A methionine on one of the target's helices sat among leucine, histidine, tyrosine and glutamate side chains of the starting binder, a 71-residue miniprotein. The target was a TRAF-type domain-containing protein from Oopsacas minuta. All structures and outcomes here came from computational prediction, and real binding may differ.

Target sequence: MAEKITDSEGGEDLVYIKTEDGSYRGWRVDLLVENLSSKMELKLLLCSSCKGMLRDACFYQEEFMCGVCIPEGVAWQPVKMNREIVSDKMISCPLKKRGCEWSDTVSTVIHHLEECEFFPVQCPLGCVCLEGERKGKVLKLEKRRIPEHQRDSCPLRELVYYI

Starting binder: DEEEFREYERMFIRQYVEAEKQSDEHHSELLRVIRLYLKLTSGDGGVSADNLKAFIDLLQFFLRDAAAEEV

Co-folded model of the target and the binder:
């Protein structure tokens, strides 16, 4: 399977479940360092709607649900204990397959992605792909490869000396 | 049996949510109890009806104590 380049600047498609309408819902459970194992843990920490791990946990109609999964205009109750339990769960970086070895709590993963060396970012000079299916589209590289790209392969690398 | 377990599960969930609603002062204590329960039951065995019943009793005792302190 071809490696997917995120379309999101913040990496939301890397950590949340995406529904058919394009909205992001609960946390991806496959990122967990330790899987949810007990029947009660699954009952308390999974959203009954999207089946992801609870994001902004609420209690609605006798079920735990992500805040984003609650219909508009209905009464619901936040569940602070579930929010804290989820917030402290250990997860791996969604870019682990690219080589990222980061692991920390759910509460820190978005901040990590802002600094992750494996996160695809645009070439600072705005160069485009020269070949392949993405020809003509803005080139995105893992952050760690940008210095080498700008030194060795960027078609616009000579512009740095004139600007 | 399965029906008995499901009845205790519903009771546990309702007591759990009620404890969350009624006790901002005891939030940290409730959280520690729930985390300990989840850790003790996360291994090989899962949650038994007896364990769930014991935790319902603990939550009910805690709610009675929290209500008494508000008076």
């Amino acid at each position: 399977m071809a490696e997917k380049i995120t379309d999101s600047e913040g990496g939301e498609d890397l950590v949340y479940i995406k529904t058919e309408d394009g909205s992001y819902r609960g946390w991806r459970v496959d990122l967990l360092v330790e899987n949810l194992s007990s029947k009660m843990e699954l009952k308390l920490l999974l959203c009954s709607s999207c089946k992801g791990m609870l994001r902004d946990a609420c209690f609605y109609q006798e079920e735990f649900m992500c805040g984003v999964c609650i219909p508009e205009g209905v009464a619901w109750q936040p569940v602070k204990m579930n929010r804290e339990i989820v917030s402290d769960k250990m997860i791996s970086c969604p870019l682990k397959k690219r080589g990222c070895e980061w692991s920390d709590t759910v509460s820190t993963v978005i901040h990590h992605l802002e600094e992750c060396e494996f996160f695809p970012v645009q070439c600072p000079l705005g160069c485009v792909c020269l070949e392949g299916e993405r020809k003509g589209k803005v080139l995105k590289l893992e952050k760690r490869r940008i210095p080498e790209h700008q030194r060795d392969s960027c078609p616009l690398r000579e512009l740095v000396y004139y600007i | 049996d399965e029906e008995e377990f499901r009845e205790y599960e519903r009771m546990f969930i309702r007591q759990y949510v009620e404890a969350e609603k009624q006790s901002d002062e005891h939030h940290s204590e409730l959280l520690r109890v729930i985390r300990l329960y989840l850790k003790l039951t996360s291994g090989d065995g899962g949650v038994s009806a007896d364990n769930l019943k014991a935790f319902i009793d603990l939550l009910q005792f805690f709610l009675r104590d929290a209500a008494a302190e508000e008076v």

That methionine was the target's Met81. Each step mutated the best binder so far, called the template. Mutated residues always belong to the binder, and their contact partners to the target.

## Step 1: Positions 5, 37 and 42

Phe5 lay against target Lys39, Tyr37 against Met40, and Ser42 grazed Ser37 and Ser38. Given Phe5→Leu, Tyr37→Arg and Ser42→Asp, the model expected diminished binding. No reliable pose emerged to show which mutation mattered.

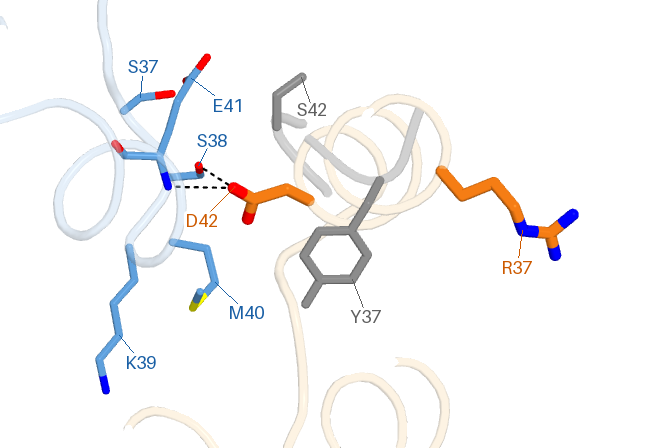
Ser42→Asp and Tyr37→Arg near target Ser37, Ser38 and Met40, with old side chains gray, new ones orange and target residues blue. Each close-up shows one of several predicted models, with close polar atoms joined by dashes; some don't hold up in repeat predictions, and the text doesn't count them.

## Step 2: Position 31

Leu31 nestled against target Met81, Glu84 and Ile85. Leu31→Tyr left a weaker predicted binder, with no dependable pose. The ring was possibly too bulky here.

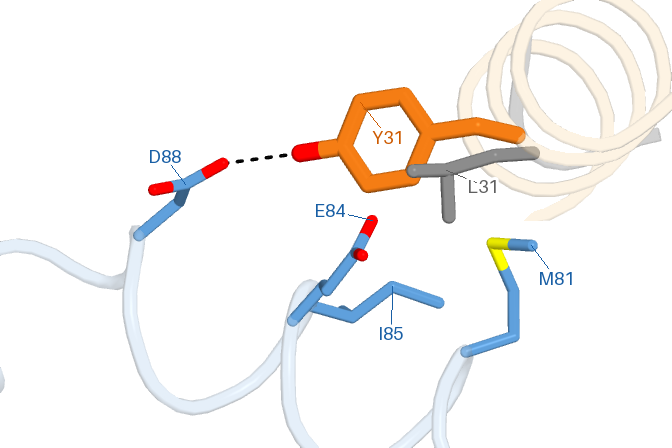
Leu31→Tyr beside target Met81, Glu84 and Ile85.

## Step 3: Positions 9 and 20

Glu9 touched target Lys43, while Glu20 lay along Val79, Lys80 and Met81, hydrogen-bonding to the last two's backbone. With Glu9→Ile and Glu20→Asp in place, the binder was predicted to underperform the template badly. Its placement was uncertain, and the two effects were inseparable.

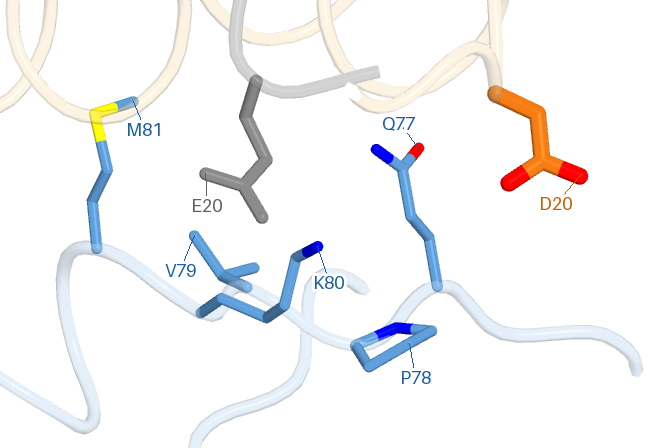
Glu20→Asp, laid onto the earlier pose, near target Val79, Lys80 and Met81.

## Step 4: Position 35

Arg35 formed a salt bridge with target Asp88 and a hydrogen bond to Glu84's backbone. After Arg35→Lys, predicted binding stayed put, as did the template. Lysine kept the bridge and traded the hydrogen bond for contact with Ile85, apparently an even exchange.

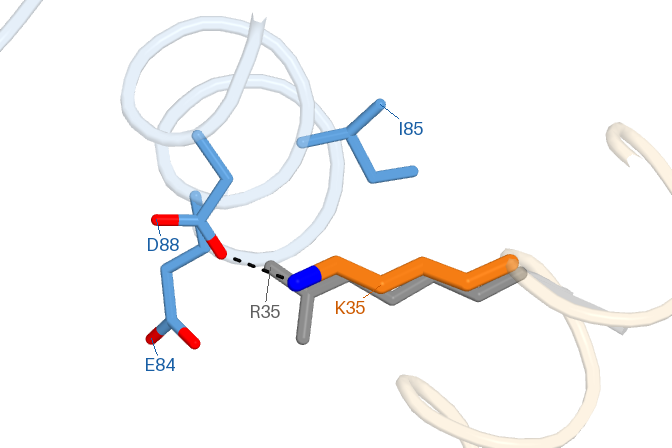
Arg35→Lys with target Glu84, Ile85 and Asp88.

## Step 5: Positions 5, 9 and 27

Phe5 and Glu9 touched target Lys39 and Lys43; His27 met Lys80 and Met81 and hydrogen-bonded to Glu84. Phe5→Ile, Glu9→Arg and His27→Met made the binder bind far worse in the model. No pose was trustworthy, though arginine might have repelled Lys43.

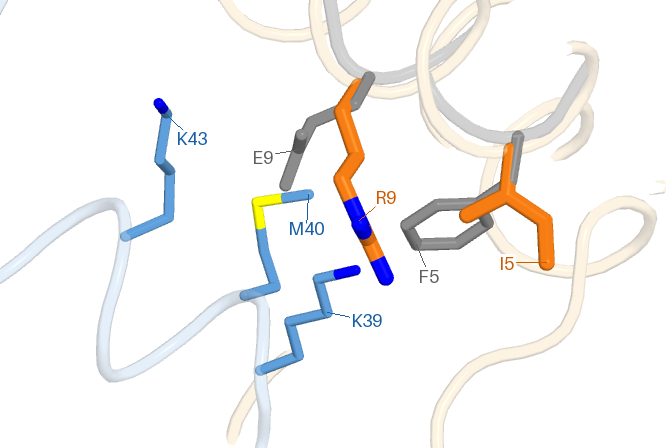
Glu9→Arg and Phe5→Ile, laid onto the earlier pose, near target Lys39 and Lys43.

## Step 6: Positions 41 and 42

Thr41 only brushed target Ser38, and Ser42 brushed Ser37 and Ser38. Given Thr41→Ser and Ser42→Arg, the model expected improved binding, and this became the template.

Binder Ser41 hydrogen-bonded to target Ser38. Arg42 formed salt bridges with target Glu34 and Glu41 and a hydrogen bond to Ser37. A long, positive side chain plausibly suited this acidic edge, although neither mutation was tested alone.

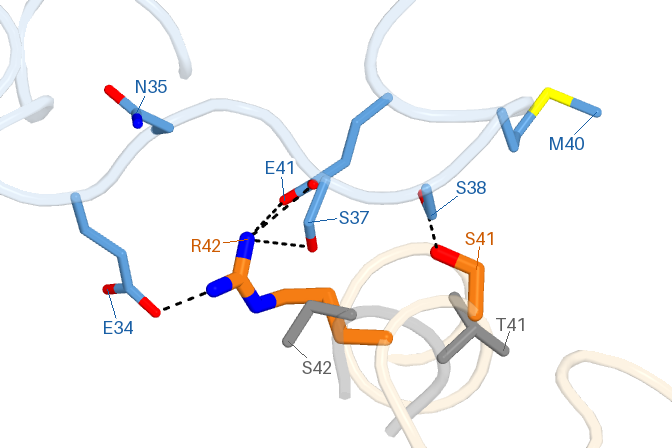
Ser42→Arg and Thr41→Ser among target Glu34, Ser37, Ser38 and Glu41.

## Step 7: Position 30

Leu30, in the binder's second helix, rested on target Met81. Leu30→Pro left a much weaker predicted binder. Proline still touched Met81, but binder Asp24 and His27 lost their contacts with target Lys80. Lacking a backbone amide hydrogen, proline probably distorted the helix.

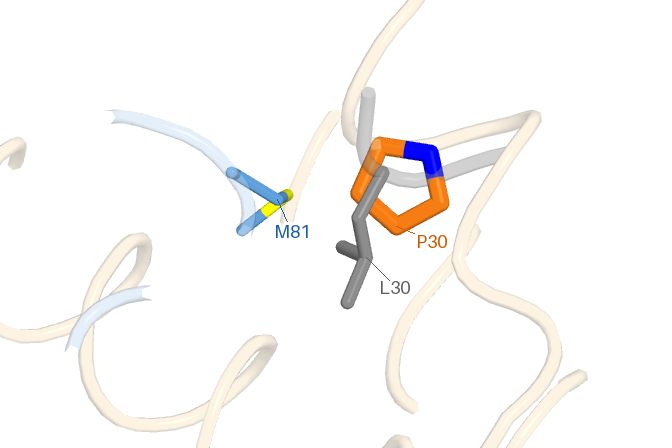
Leu30→Pro beside target Met81.

## Step 8: Position 27

His27 touched target Lys80, Met81 and Glu84. With His27→Phe in place, the binder was predicted to match the template, which was retained. The new ring covered Lys80 and Met81 without the Glu84 hydrogen bond, suggesting that bond was dispensable.

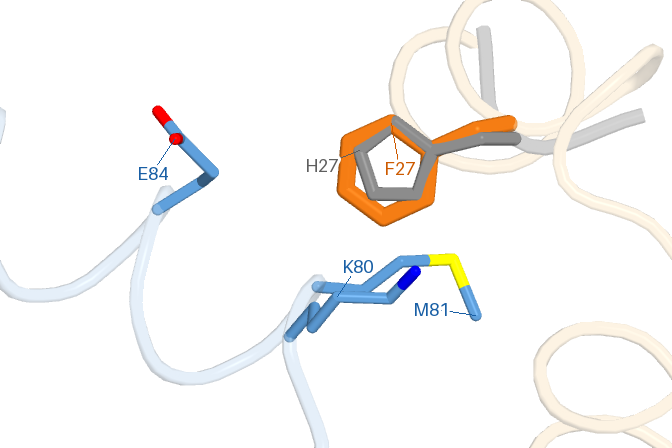
His27→Phe with target Lys80, Met81 and Glu84.

## Step 9: Positions 21, 37 and 38

Lys21 touched target Gln77, Tyr37 touched Met40, and Leu38 fitted among Met40, Glu41, Leu44 and Ile85. After Lys21→Ile, Tyr37→Gln and Leu38→Phe, predicted binding went down sharply. Without a credible pose, crowding at 38 or the lost ring at 37 remained guesses.

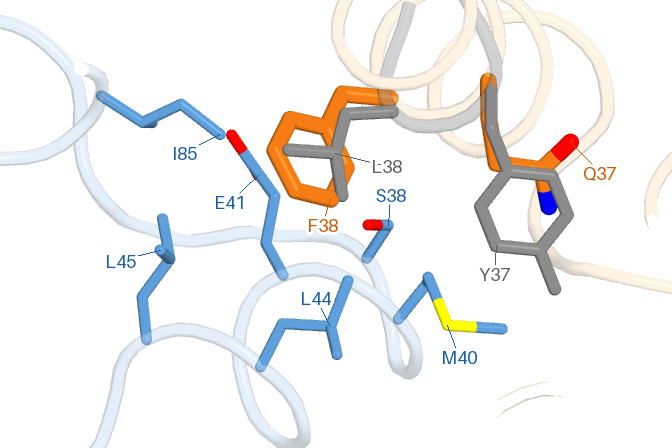
Leu38→Phe and Tyr37→Gln near target Met40, Glu41, Leu44 and Ile85.

## Step 10: Position 20

Glu20 hydrogen-bonded to the backbone of target Lys80 and Met81 and touched Val79. Glu20→Asp, now alone, made the binder bind better in the model and was carried forward.

Aspartate kept those contacts and added a hydrogen bond from its own backbone to Lys80. Being one carbon shorter, it may have drawn the helix closer. In hindsight, Glu9→Ile was the likelier problem in step 3, though the template had since changed.

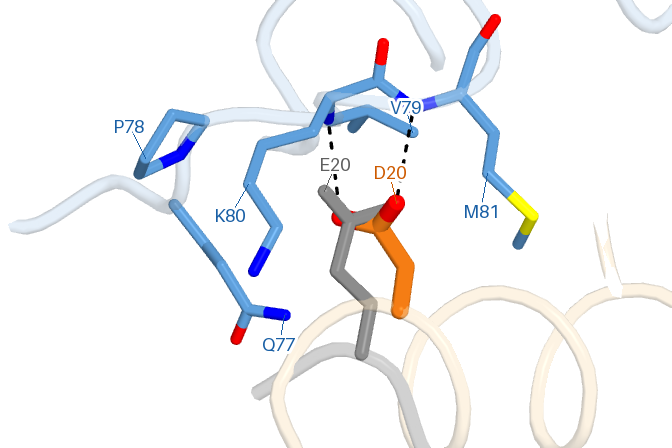
Glu20→Asp against target Val79, Lys80 and Met81.

## Step 11: Positions 20, 30 and 38

Asp20 held the backbone of target Lys80 and Met81, Leu30 touched Met81, and Leu38 touched Met40, Glu41, Leu44 and Ile85. Given Asp20→Asn, Leu30→Glu and Leu38→Asn, the model expected greatly diminished binding and found no convincing pose. Polar groups replacing two leucines on greasy surfaces were a plausible cause.

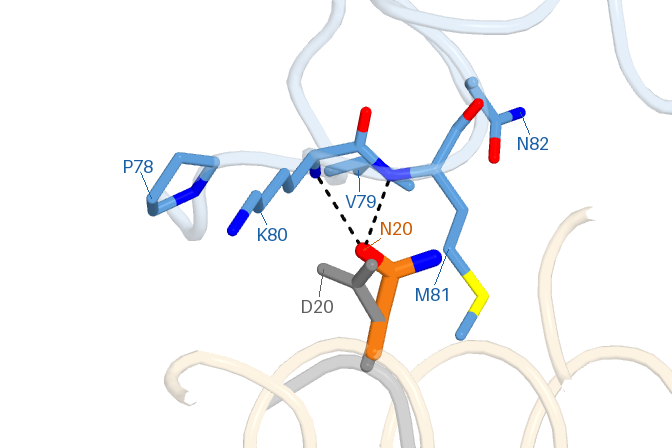
Asp20→Asn near target Val79, Lys80 and Met81.

## Step 12: Positions 13, 20 and 22

Ile13 lay on target Phe59 and Phe64, Asp20 bonded to Lys80 and Met81, and Gln22 had no lasting partner. Ile13→Val, Asp20→Gly and Gln22→Lys left a weaker predicted binder.

Valine kept both phenylalanines and touched Lys43, Lys22 stayed free, and binder Lys21 gained a hydrogen bond to Gln77. Glycine only skimmed Met81, so its missing hydrogen bonds were the likeliest cost.

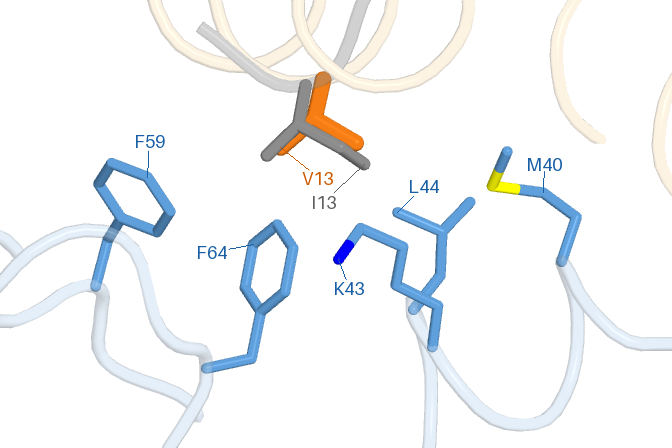
Ile13→Val near target Lys43, Phe59 and Phe64.

## Step 13: Positions 21 and 27

Lys21 leaned on target Gln77, and His27 on Lys80, Met81 and Glu84. With Lys21→Leu and His27→Ile in place, the binder was predicted to fall far short of the template. Leucine hardly reached Gln77, and isoleucine kept only Met81. Since phenylalanine had been tolerated at 27, a flat ring spanning Lys80 and Met81 may have mattered, but so might Lys21.

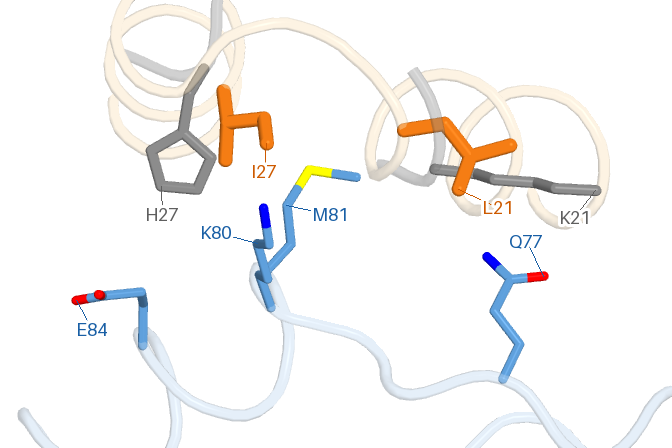
His27→Ile and Lys21→Leu near target Gln77, Lys80 and Met81.

## Step 14: Positions 13, 20 and 22

Ile13 covered target Phe59 and Phe64, Asp20 bonded to Lys80 and Met81, and Gln22 was unengaged. After Ile13→Arg, Asp20→Glu and Gln22→Asn, predicted binding held about level, and the template stood.

Arginine left Phe59 but kept Phe64, formed a salt bridge with Glu63 and hydrogen-bonded to Glu62's backbone. Binder Glu9 also paired with Lys43, while Asn22 stayed free. These gains perhaps offset the loss of position 20's extra hydrogen bond and of Lys21's contact with Gln77.

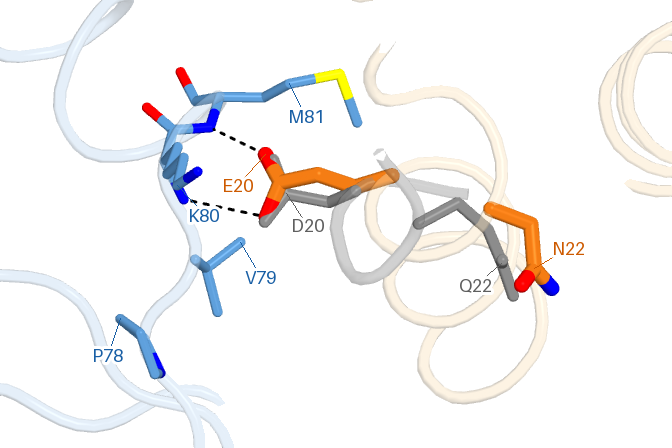
Asp20→Glu and Gln22→Asn, shown with target Val79, Lys80 and Met81.

## Step 15: Position 38

Leu38 reached target Met40, Glu41, Leu44 and Ile85. Leu38→Val made the binder bind worse in the model. Valine touched only Glu41, and binder Tyr16 lost contact with Leu44. The shorter side chain apparently left this hydrophobic patch underfilled.

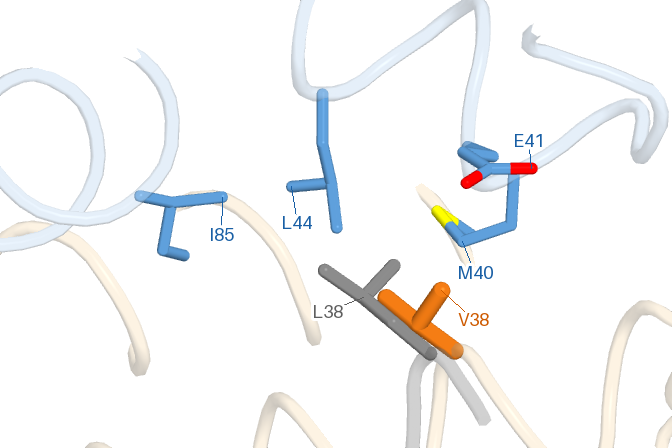
Leu38→Val with target Met40, Glu41, Leu44 and Ile85.

## Step 16: Positions 13, 16 and 37

Ile13 touched target Phe59 and Phe64, and Tyr37 touched Met40. Tyr16 lay among Leu44, Phe64, Met81 and Asn82, hydrogen-bonding to the last. Given Ile13→Leu, Tyr16→Glu and Tyr37→Lys, the model expected severely diminished binding. The pose was unresolved, but exchanging two rings for charges probably stripped away nonpolar packing.

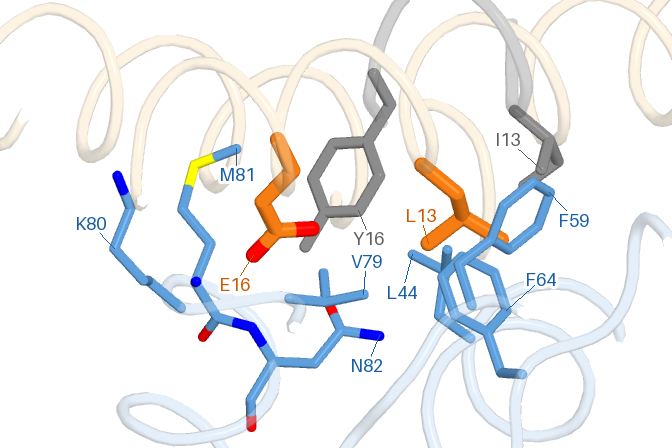
Tyr16→Glu and Ile13→Leu, laid onto the earlier pose, near target Leu44, Phe59, Phe64 and Met81.

## Step 17: Position 35, histidine

Arg35 paired with target Asp88. Arg35→His left a roughly equal predicted binder and was not adopted. Histidine lost the bridge and merely grazed Ile85. Binder Ile34 replaced Tyr16 against Leu44, and Leu31 and Leu38 slipped off Ile85. The contacts did not explain why this cost so little.

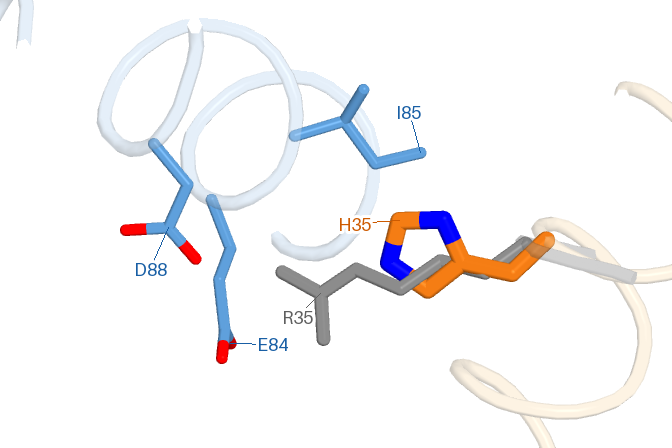
Arg35→His near target Glu84, Ile85 and Asp88.

## Step 18: Position 35, asparagine

The template still had its bridge from Arg35 to target Asp88. With Arg35→Asn in place, the binder was again predicted to match the template, so arginine stayed. Asparagine only brushed Ile85, which binder Leu38 no longer touched. The bridge evidently added little, as is common where water competes for charges.

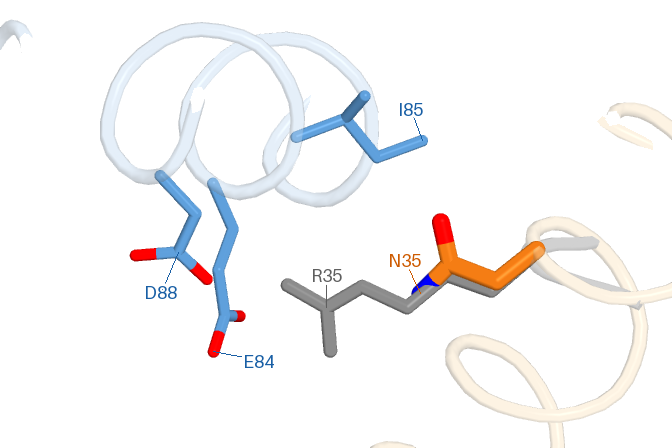
Arg35→Asn near target Glu84, Ile85 and Asp88.

## Step 19: Positions 27, 37 and 51

His27 touched target Lys80, Met81 and Glu84, Tyr37 touched Met40, and Asn51 had no stable partner. After His27→Phe, Tyr37→Phe and Asn51→Gln, predicted binding went up, and all three were kept.

Phe27 covered Lys80 and Met81, Phe37 stayed on Met40, binder Ser41 newly touched Met40, and Gln51 remained free. More hydrophobic surroundings may have suited both methionines. However, His27→Phe alone had been neutral on an earlier template, and no single mutation could be credited.

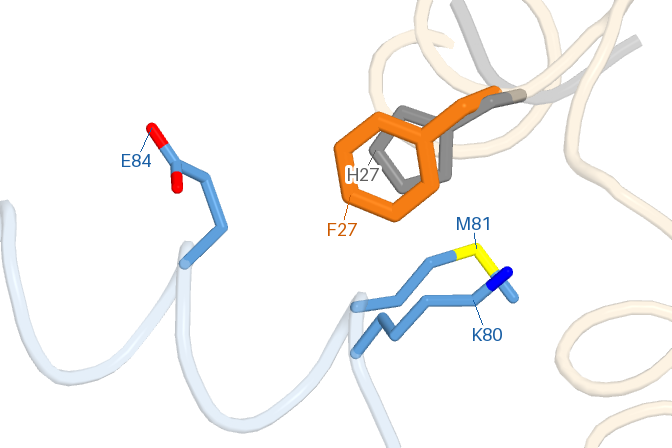
His27→Phe beside target Lys80, Met81 and Glu84.

## The resulting design

The best design carried Glu20→Asp, His27→Phe, Tyr37→Phe, Thr41→Ser, Ser42→Arg and Asn51→Gln. It was predicted to bind far better than the starting binder, with a confidently modelled interface.

Final binder: DEEEFREYERMFIRQYVEADKQSDEHFSELLRVIRLFLKLSRGDGGVSADQLKAFIDLLQFFLRDAAAEEV

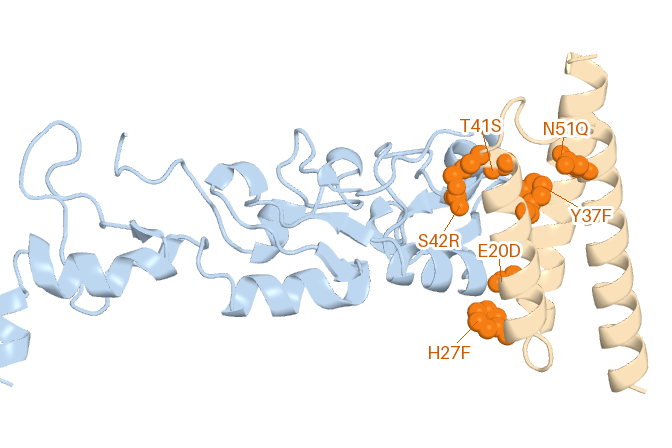
The final complex, with the target pale blue, the binder pale orange and side chains that differ from the start as orange spheres.

## What the target wanted

The predictions favored hydrophobic cover for two target methionines. Binder Phe27, Leu30, Leu31 and Ile34 surrounded Met81, while Phe12, Phe37 and Leu38 met Met40. Tyr16 spanned target Leu44, Phe64, Met81 and Asn82, with Ile13 and Val17 over Phe59 and Phe64.

Among polar contacts, they favored aspartate at binder position 20, against the backbone of target Lys80 and Met81. They also favored Ser41 and Arg42 as a pair, facing target Ser38 and Glu41, although Arg42 ended up near the like-charged Lys89. Position 35 accepted all three replacements tried.

The predictions argued against proline at 30, tyrosine at 31 and valine at 38. Less certainly, because these came in combinations, they disfavored removing the rings at 16, 27 and 37, the side chain at 20, or the glutamate at 9.